# Side-chain replacements in a minibinder against a MobB domain protein

The target is the molybdopterin-guanine dinucleotide biosynthesis protein B (MobB) domain-containing protein from Priestia koreensis: MKLNILQVVGYKNTGKTTVVEKIVRYLSLRYQVSSLKHHGHGGAPDLHQTDSSRHFEAGAIASGVEGDGVFYMQTNDIKVEKMLQIYELLGAEVCVIEGYKHVPYPKIVIVRNPQDYELLKKLENIHLVLTWNEEDLFKDKFLHVNDEERLREWIDDFMGGTYEH

The starting minibinder, 63 residues long: PSELDRQIDAAYDQAMAIYARIEQLLAETGGKLTPEIERLGDQFWDKVFEIIRLVNQARAEAQ

The predicted pose of the binder on its target:
């Protein structure tokens, strides 16, 4: 069993979360999907404050709580590669990653403004560029972020090619 | 900076110059595409693809 990995990257306010939601919703029709997001604002993400948080603050390397069919876990810094191994153990067939510009997995890059093209110089493994530009000149060369049909077709091709590897 | 880094920067500068020229021409035509604008659009896309190839090559050589 091999986990397929797809990143969605872009500068702040390029619609990464919306694109990831579309992809996860579409893939979940046929696959066991996981997701991962880099929180780039500094500071810890907001979490439920529970007794498990007290366990973690007391020194546990990980603290979990299960209830009502949902499991939450808190742990120290974890590398993307290790989290992907955990997702594989959970039975995920694909992981959609929002952000983590510097890890090497296949990427969709979202551009909104001309300055966003600078991001291309900092990446690797770029497979698709999505654009917010409404001008017909760019929509045929780059996929528009709201062209869900062409995005779904691209996703199907990506899963078919990546799945065989 | 490596030679590939210089090539990446040059390709980026060229792409942005083409993009700026396209924007200028579109302003002059009121948004209507002309054969020159379409040719520049193809050149821009080719440069973006060149950046992607060069970046992938530079990362592989850094391994």
């Amino acid at each position: 069993m091999k986990l397929n990995i797809l990143q969605v990257v872009g500068y702040k306010n390029t619609g990464k979360t919306t694109v990831v939601e579309k992809i996860v919703r579409y893939l979940s029709l046929r696959y066991q999907v996981s997701s991962l997001k880099h929180h780039g604002h500094g500071g810890a993400p907001d979490l439920h404050q529970t007794d498990s948080s007290r366990h973690f603050e007391a020194g546990a390397i990980a603290s979990g709580v299960e209830g009502d069919g949902v499991f939450y876990m808190q742990t120290n810094d974890i590398k993307v590669e290790k989290m992907l191994q955990i997702y594989e153990l959970l039975g995920a067939e694909v992981c959609v990653i929002e952000g983590y510009k510097h890890v090497p997995y296949p990427k969709i890059v979202i551009v909104r403004n001309p300055q966003d093209y600078e991001l291309l110089k900092k990446l690797e493994n770029i497979h698709l560029v999505l654009t917010w530009n409404e001008e017909d000149l760019f929509k045929d060369k780059f996929l528009h972020v709201n062209d869900e049909e062409r995005l779904r077709e691209w996703i199907d091709d990506f899963m078919g090619g990546t799945y065989e590897h | 900076p490596s030679e590939l880094d210089r090539q990446i920067d040059a390709a980026y500068d060229q792409a942005m110059a083409i993009y700026a020229r396209i924007e200028q021409l579109l302003a002059e035509t009121g948004g209507k595409l002309t054969p020159e604008i379409e040719r520049l659009g193809d050149q821009f896309w080719d440069k973006v693809f060149e950046i992607i190839r060069l970046v992938n090559q530079a990362r592989a050589e850094a391994q």

The site runs from a helical stretch of the target (P114 to K122), through loop residues L123 to I126 and E134 to K141, to F142 on a strand. The binder faces it with two helices. Residues numbered above 100 are the target's, and the others named here are the binder's.

All structures and binding effects below are inferred by computation, not observed. Each mutant is made from, and compared with, the reference: the best design up to that point.

## I8E

I8, on the first helix, rests against K121. Given I8E, the mutant is expected to bind far worse than the reference, and it finds no reliable pose. Glutamate might seem a natural partner for lysine, but what probably matters is nonpolar contact with the lysine's hydrocarbon stem.

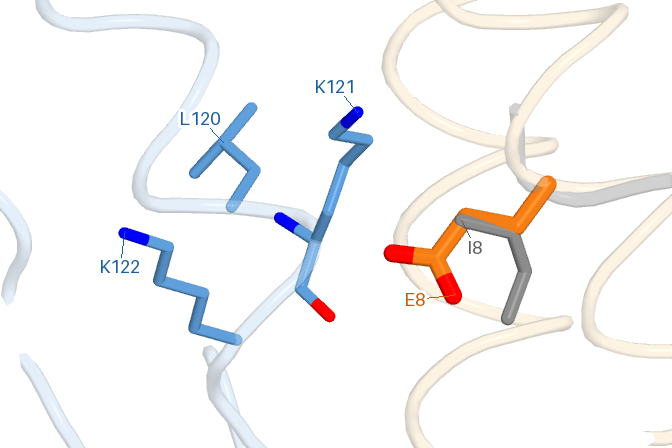
I8E overlaid on the reference pose near K121, with the old side chain gray, the new one orange and target residues blue. The close-ups each come from a single predicted structure, whose polar contacts are dashed; the description keeps to bonds found in a majority of the models.

## Y12L

Y12, a turn further along, lies against Y117, E118 and K121. The predicted affinity with Y12L is severely compromised. No convincing complex emerges, perhaps because leucine cannot cover the surface that the flat ring spans.

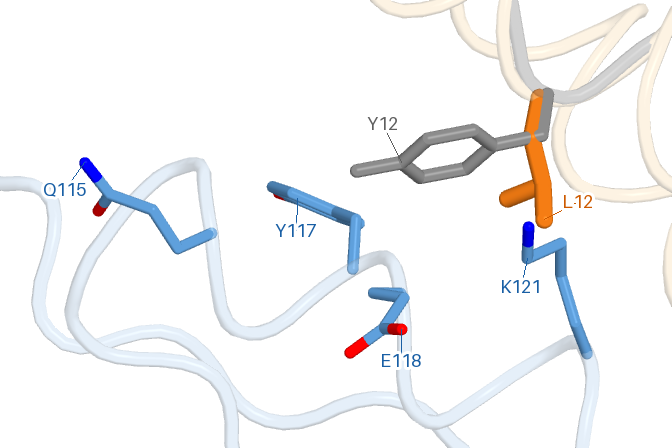
Y12L overlaid on the reference pose, beside Y117, E118 and K121.

## F49S

F49, on the second helix, has no lasting contact with the target. If I had to sum up the prediction for F49S in a word, it'd be better. Serine makes no lasting contact either, so the contacts don't explain the gain. This mutant becomes the reference.

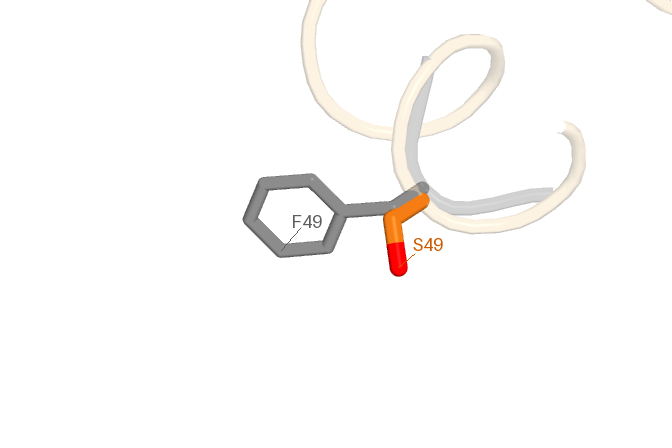
F49S, with no target residue close enough to draw.

## R59Y

R59, near the end of the second helix, leans on E124. Set against the reference, R59Y is predicted to underperform. Tyrosine reaches P104, E124 and N125, but I51 and V55 both come away from K121. That loss, along with removing a positive charge beside E124, may outweigh the new packing.

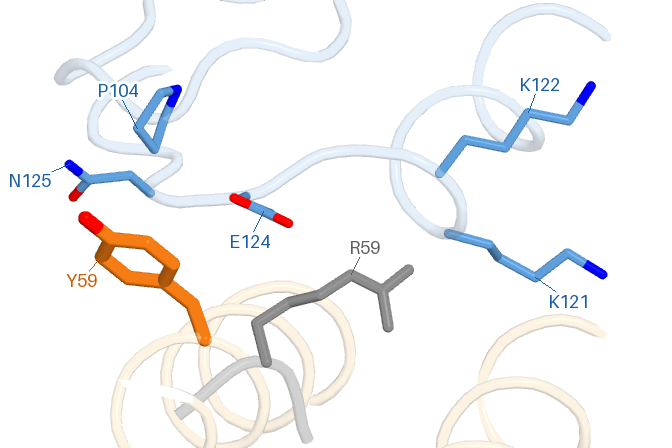
R59Y with P104, E124 and N125.

## F44L

F44, on the second helix, sits among Y117, F138 and F142. With F44L, binding is expected to fall far short of the reference. The mutant has no dependable pose, which suggests that this aromatic cluster needs a full ring to fill it.

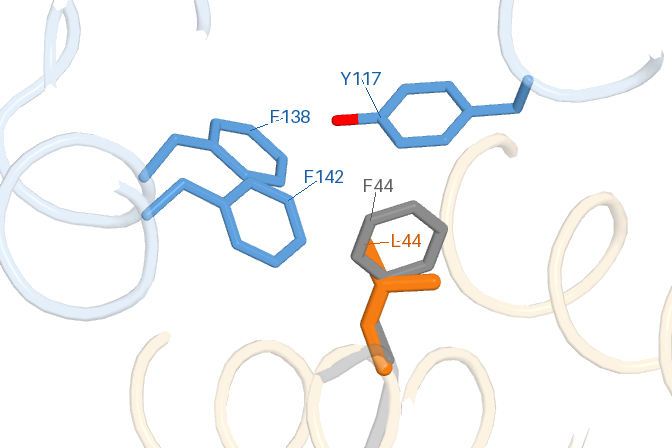
F44L overlaid on the reference pose, among Y117, F138 and F142.

## W45S

Neighboring W45 lies on K141 and F142 and hydrogen-bonds to the K141 backbone. Predicted affinity improves with W45S. Serine loses the hydrogen bond but still touches both residues, while D46 gains a salt bridge to K141, Y19 reaches Y117 and L33 meets D136. Removing bulk may let the binder settle more comfortably against the loop. W45S is carried forward.

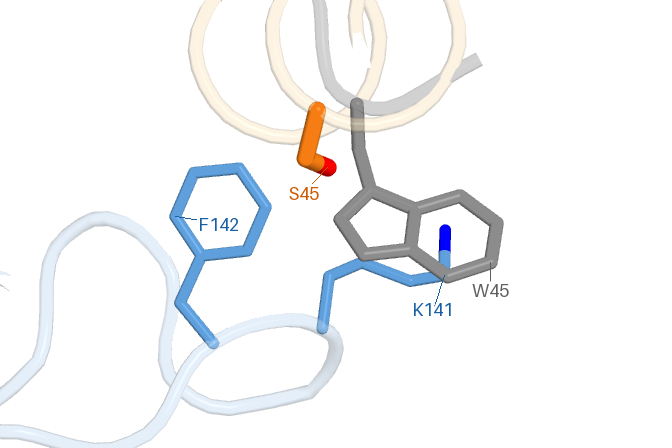
W45S beside K141 and F142.

## D9Y

D9, on the first helix, forms a salt bridge with K121. The computed verdict on D9Y is much worse. No credible pose remains, plausibly because tyrosine removes the lysine's charge partner and adds bulk in its place.

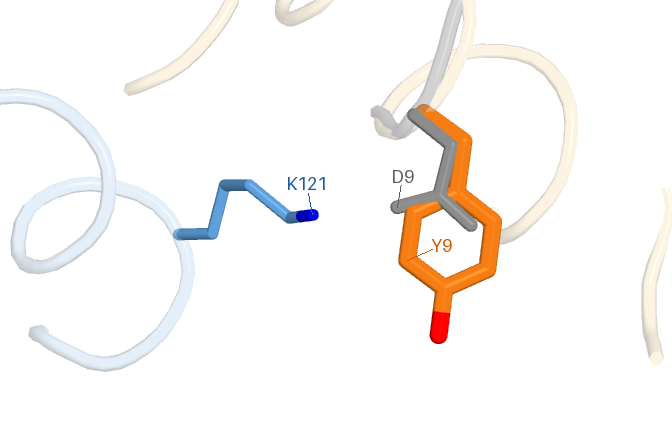
D9Y overlaid on the reference pose, next to K121.

## Y19N

Y19, midway along the first helix, contacts P114 and Y117 and hydrogen-bonds to N133. Y19N is predicted to trail the reference badly. Asparagine hydrogen-bonds to K139 instead, and the binder shifts: F44 leaves F138, and E23 ends up near the like-charged E135. The ring probably helps hold the binder in register.

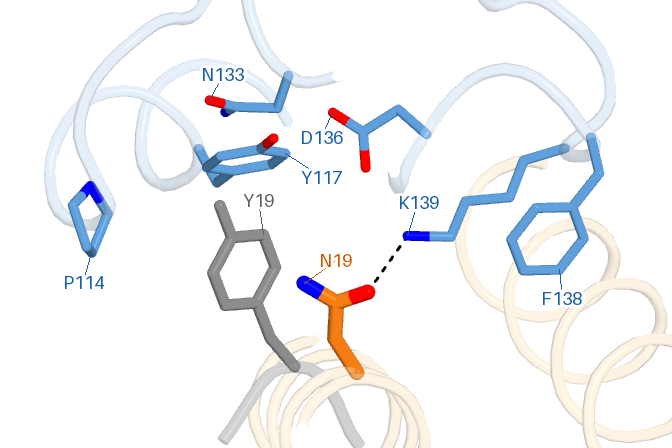
Y19N with P114, Y117, N133 and K139.

## I8K

This replacement returns to I8 and its contact with K121. Given I8K, I'd expect weaker binding than the reference, going by the model. The new lysine hardly meets K121, and contacts rearrange elsewhere, with V48 leaving L120. Since both charges fare poorly at position 8, lost nonpolar packing is the likeliest common cause.

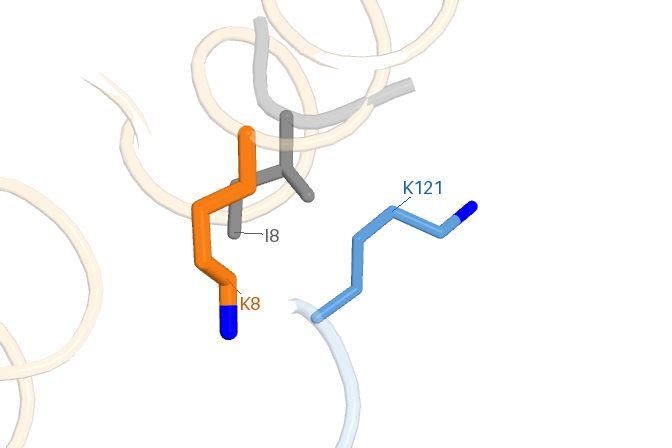
I8K next to K121.

## L33R

L33, in the loop joining the binder's helices, touches D136 and L137. The affinity predicted for L33R is improved. Arginine hydrogen-bonds to the E135 backbone, M16 gains P114, and S45 moves from K141 to a backbone hydrogen bond with K139, although the D46–K141 salt bridge goes. A long, positive side chain plausibly suits the acidic run from E134 to D136. This mutant is the new reference.

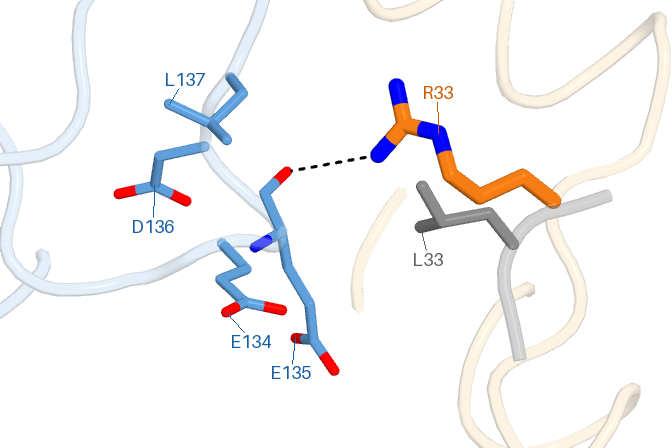
L33R with E134, E135, D136 and L137.

## D42E

D42, early in the second helix, now rests on K139. In a word, the prediction for D42E is neutral. Glutamate only grazes L137, so the original contact seems to contribute little. The reference keeps D42.

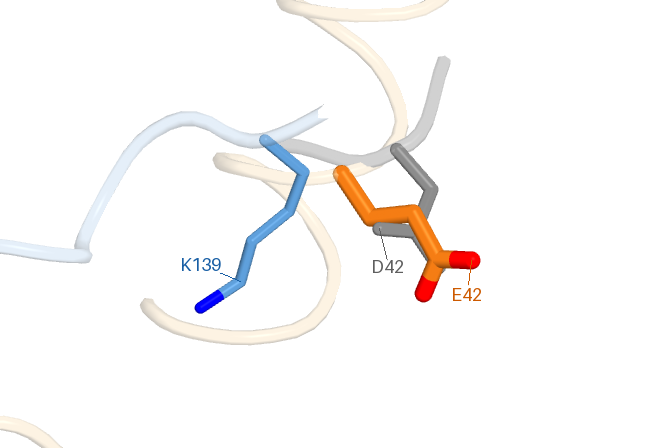
D42E near K139.

## V55E

V55, late in the second helix, sits against K121. Next to the reference, V55E is predicted to perform far worse, with no trustworthy pose. As at position 8, an acid is apparently a poor substitute for hydrophobic contact with this lysine.

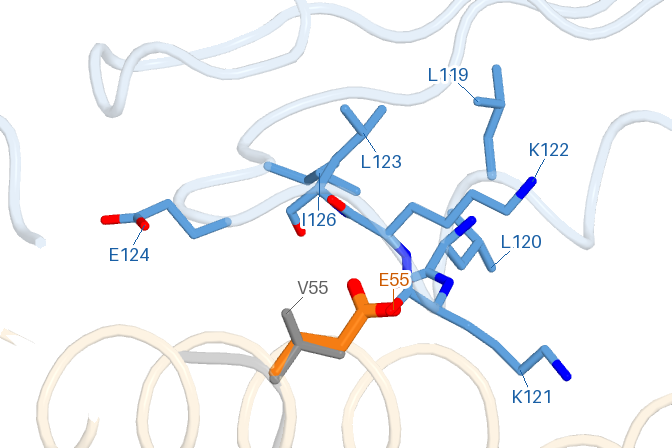
V55E overlaid on the reference pose, near L120, K121 and L123.

## Y12W

Y12 still spans Y117, E118 and K121. With Y12W, the mutant is expected to bind much less well than the reference. Tryptophan keeps E118 and K121 but misses Y117, and R33 loses its hydrogen bond to E135. Taken with Y12L, this suggests a need for tyrosine's particular shape, beyond simply being hydrophobic or aromatic.

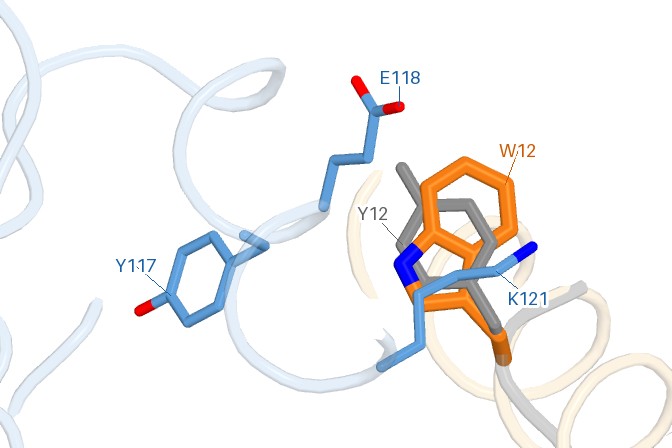
Y12W with Y117, E118 and K121.

## L26V

L26, toward the end of the first helix, touches E135. Predicted affinity is essentially unaltered by L26V. Valine has no persistent target contact, while R33 picks up a salt bridge to E134. The two effects may cancel, or both may be minor. L26 stays.

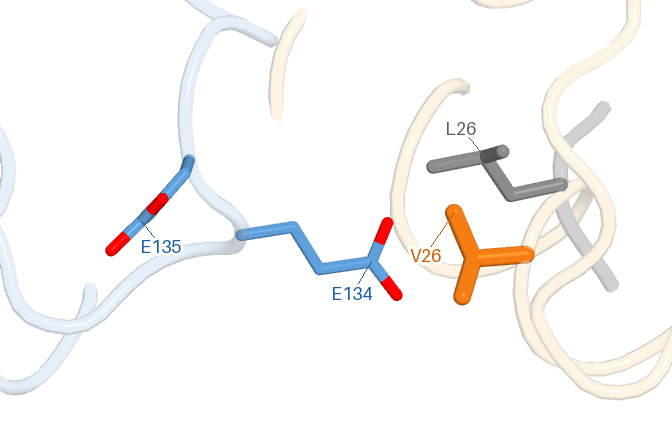
L26V near E134 and E135.

## N56I

N56, on the second helix, hydrogen-bonds to the N125 backbone. I'd sum up the modelled result for N56I as far worse. No well-defined pose is found. Isoleucine's side chain cannot hydrogen-bond, so this end of the helix probably loses an anchor.

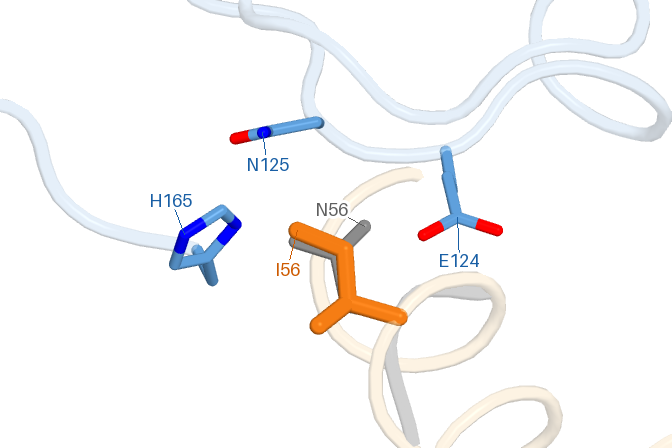
N56I overlaid on the reference pose, beside E124 and N125.

## V55N

Here V55, which lies against K121, becomes asparagine. V55N is predicted to stand well below the reference. Asparagine keeps K121 and hydrogen-bonds to the backbones of L120 and L123, but R33 and R59 lose their backbone bonds to E135 and K122, and I52 leaves K141. New hydrogen bonds need not be a net gain, since burying a polar group costs its bonds to water. Both replacements at 55 point to a nonpolar preference.

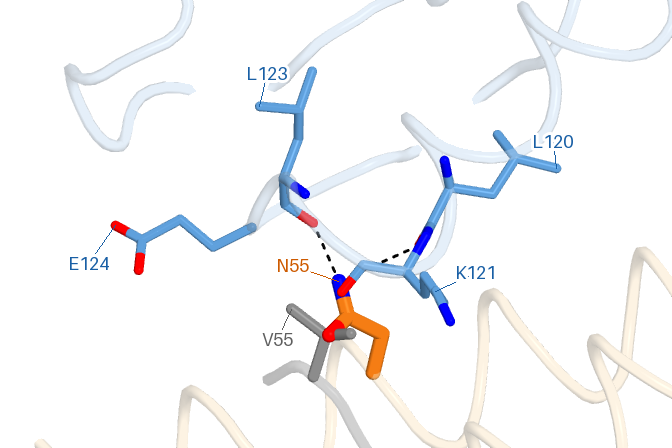
V55N with L120, K121 and L123.

## D46E

D46, on the second helix, forms a salt bridge with K139 but also sits near the like-charged D140. Given D46E, the mutant is expected to bind about as well as the reference. Glutamate merely brushes D140, so an attraction and a repulsion may be fading together. D46 is retained.

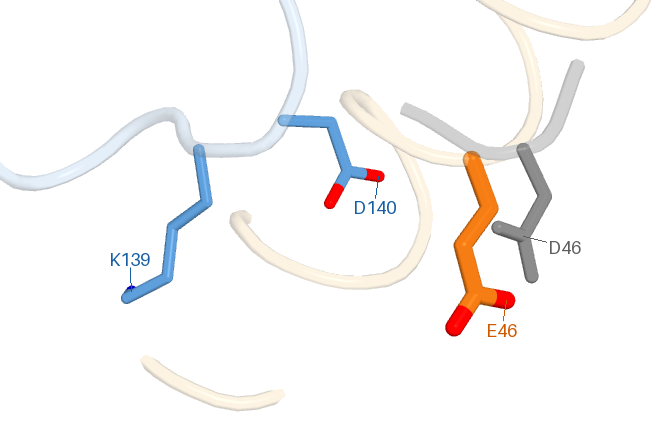
D46E beside K139 and D140.

## S45M

S45 rests on K139 and hydrogen-bonds to its backbone. With S45M, predicted affinity is heavily compromised. Methionine touches F138, K141 and F142, but the hydrogen bond is gone and I52 loses K141. Serine beats both tryptophan and methionine in the models, suggesting that a small residue fits best against this loop.

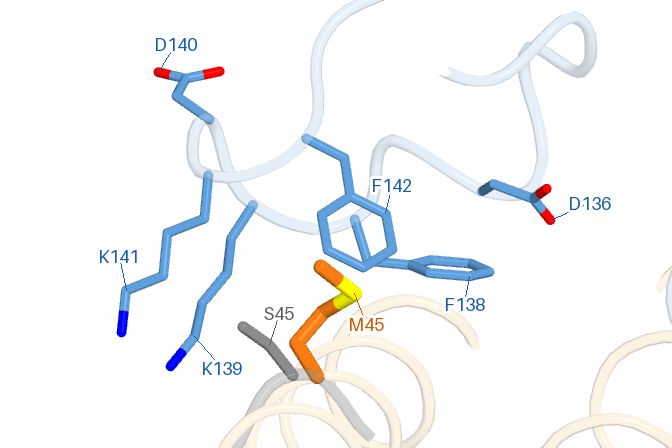
S45M with F138, K139, K141 and F142.

## Y19I

Y19 now contacts P114, Y117, D136 and F138, with a hydrogen bond to D136. The computed outcome for Y19I is, in short, much worse. Isoleucine touches only E135, while M16 loses P114 and F44 loses Y117. Like asparagine, it probably lacks the reach and flat face needed to bridge the target's helix and loop.

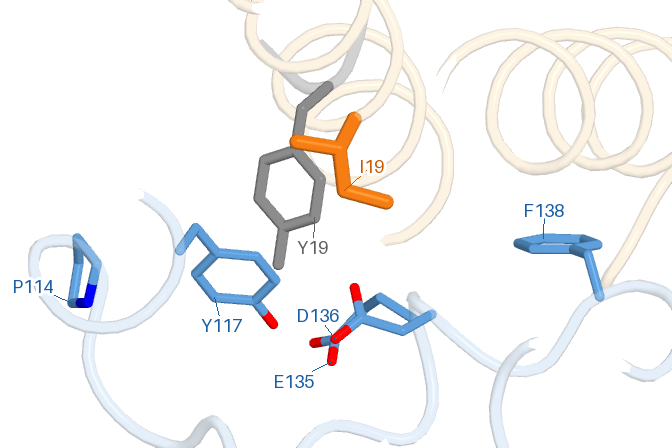
Y19I with P114, Y117, E135, D136 and F138.

## The resulting design and what the target wants

The best design carries F49S, W45S and L33R: PSELDRQIDAAYDQAMAIYARIEQLLAETGGKRTPEIERLGDQFSDKVSEIIRLVNQARAEAQ

It is predicted to bind far better than the starting design, and its modelled interface is well defined.

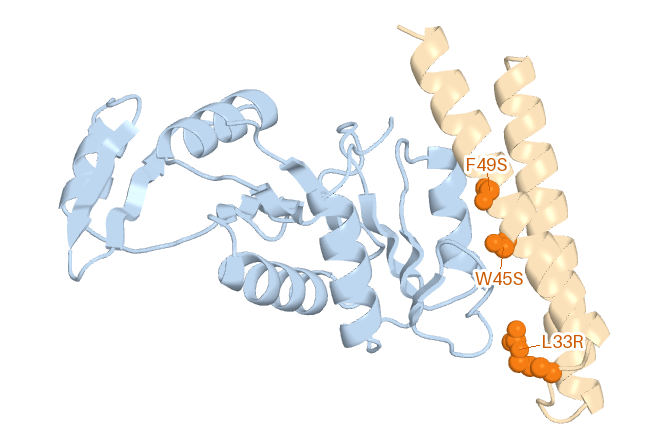
The whole final complex, with the target pale blue, the binder pale orange and side chains that differ from the start as orange spheres.

The predictions favor an aromatic core around the target's Y117, with tyrosine at binder positions 12 and 19 and phenylalanine at 44, the latter two also reaching F138. Around K121 they favor nonpolar I8 and V55, with D9 supplying the opposite charge. M16, I22, V48, I51 and I52 add further packing, though they are not varied here.

Along the target's loops, the models prefer polar partners: N56 for the N125 backbone, arginine at 59 beside E124, arginine at 33 by the acidic stretch, and a small serine at 45 against K139. Serine is also preferred to phenylalanine at 49, for reasons the contacts don't reveal. Positions 26, 42 and 46 tolerate the conservative replacements tried.

Going by these predictions, avoid swapping out the core rings, putting charge at 8 or polar groups at 55, removing the D9 salt bridge or the N56 hydrogen bond, and adding bulk at 45.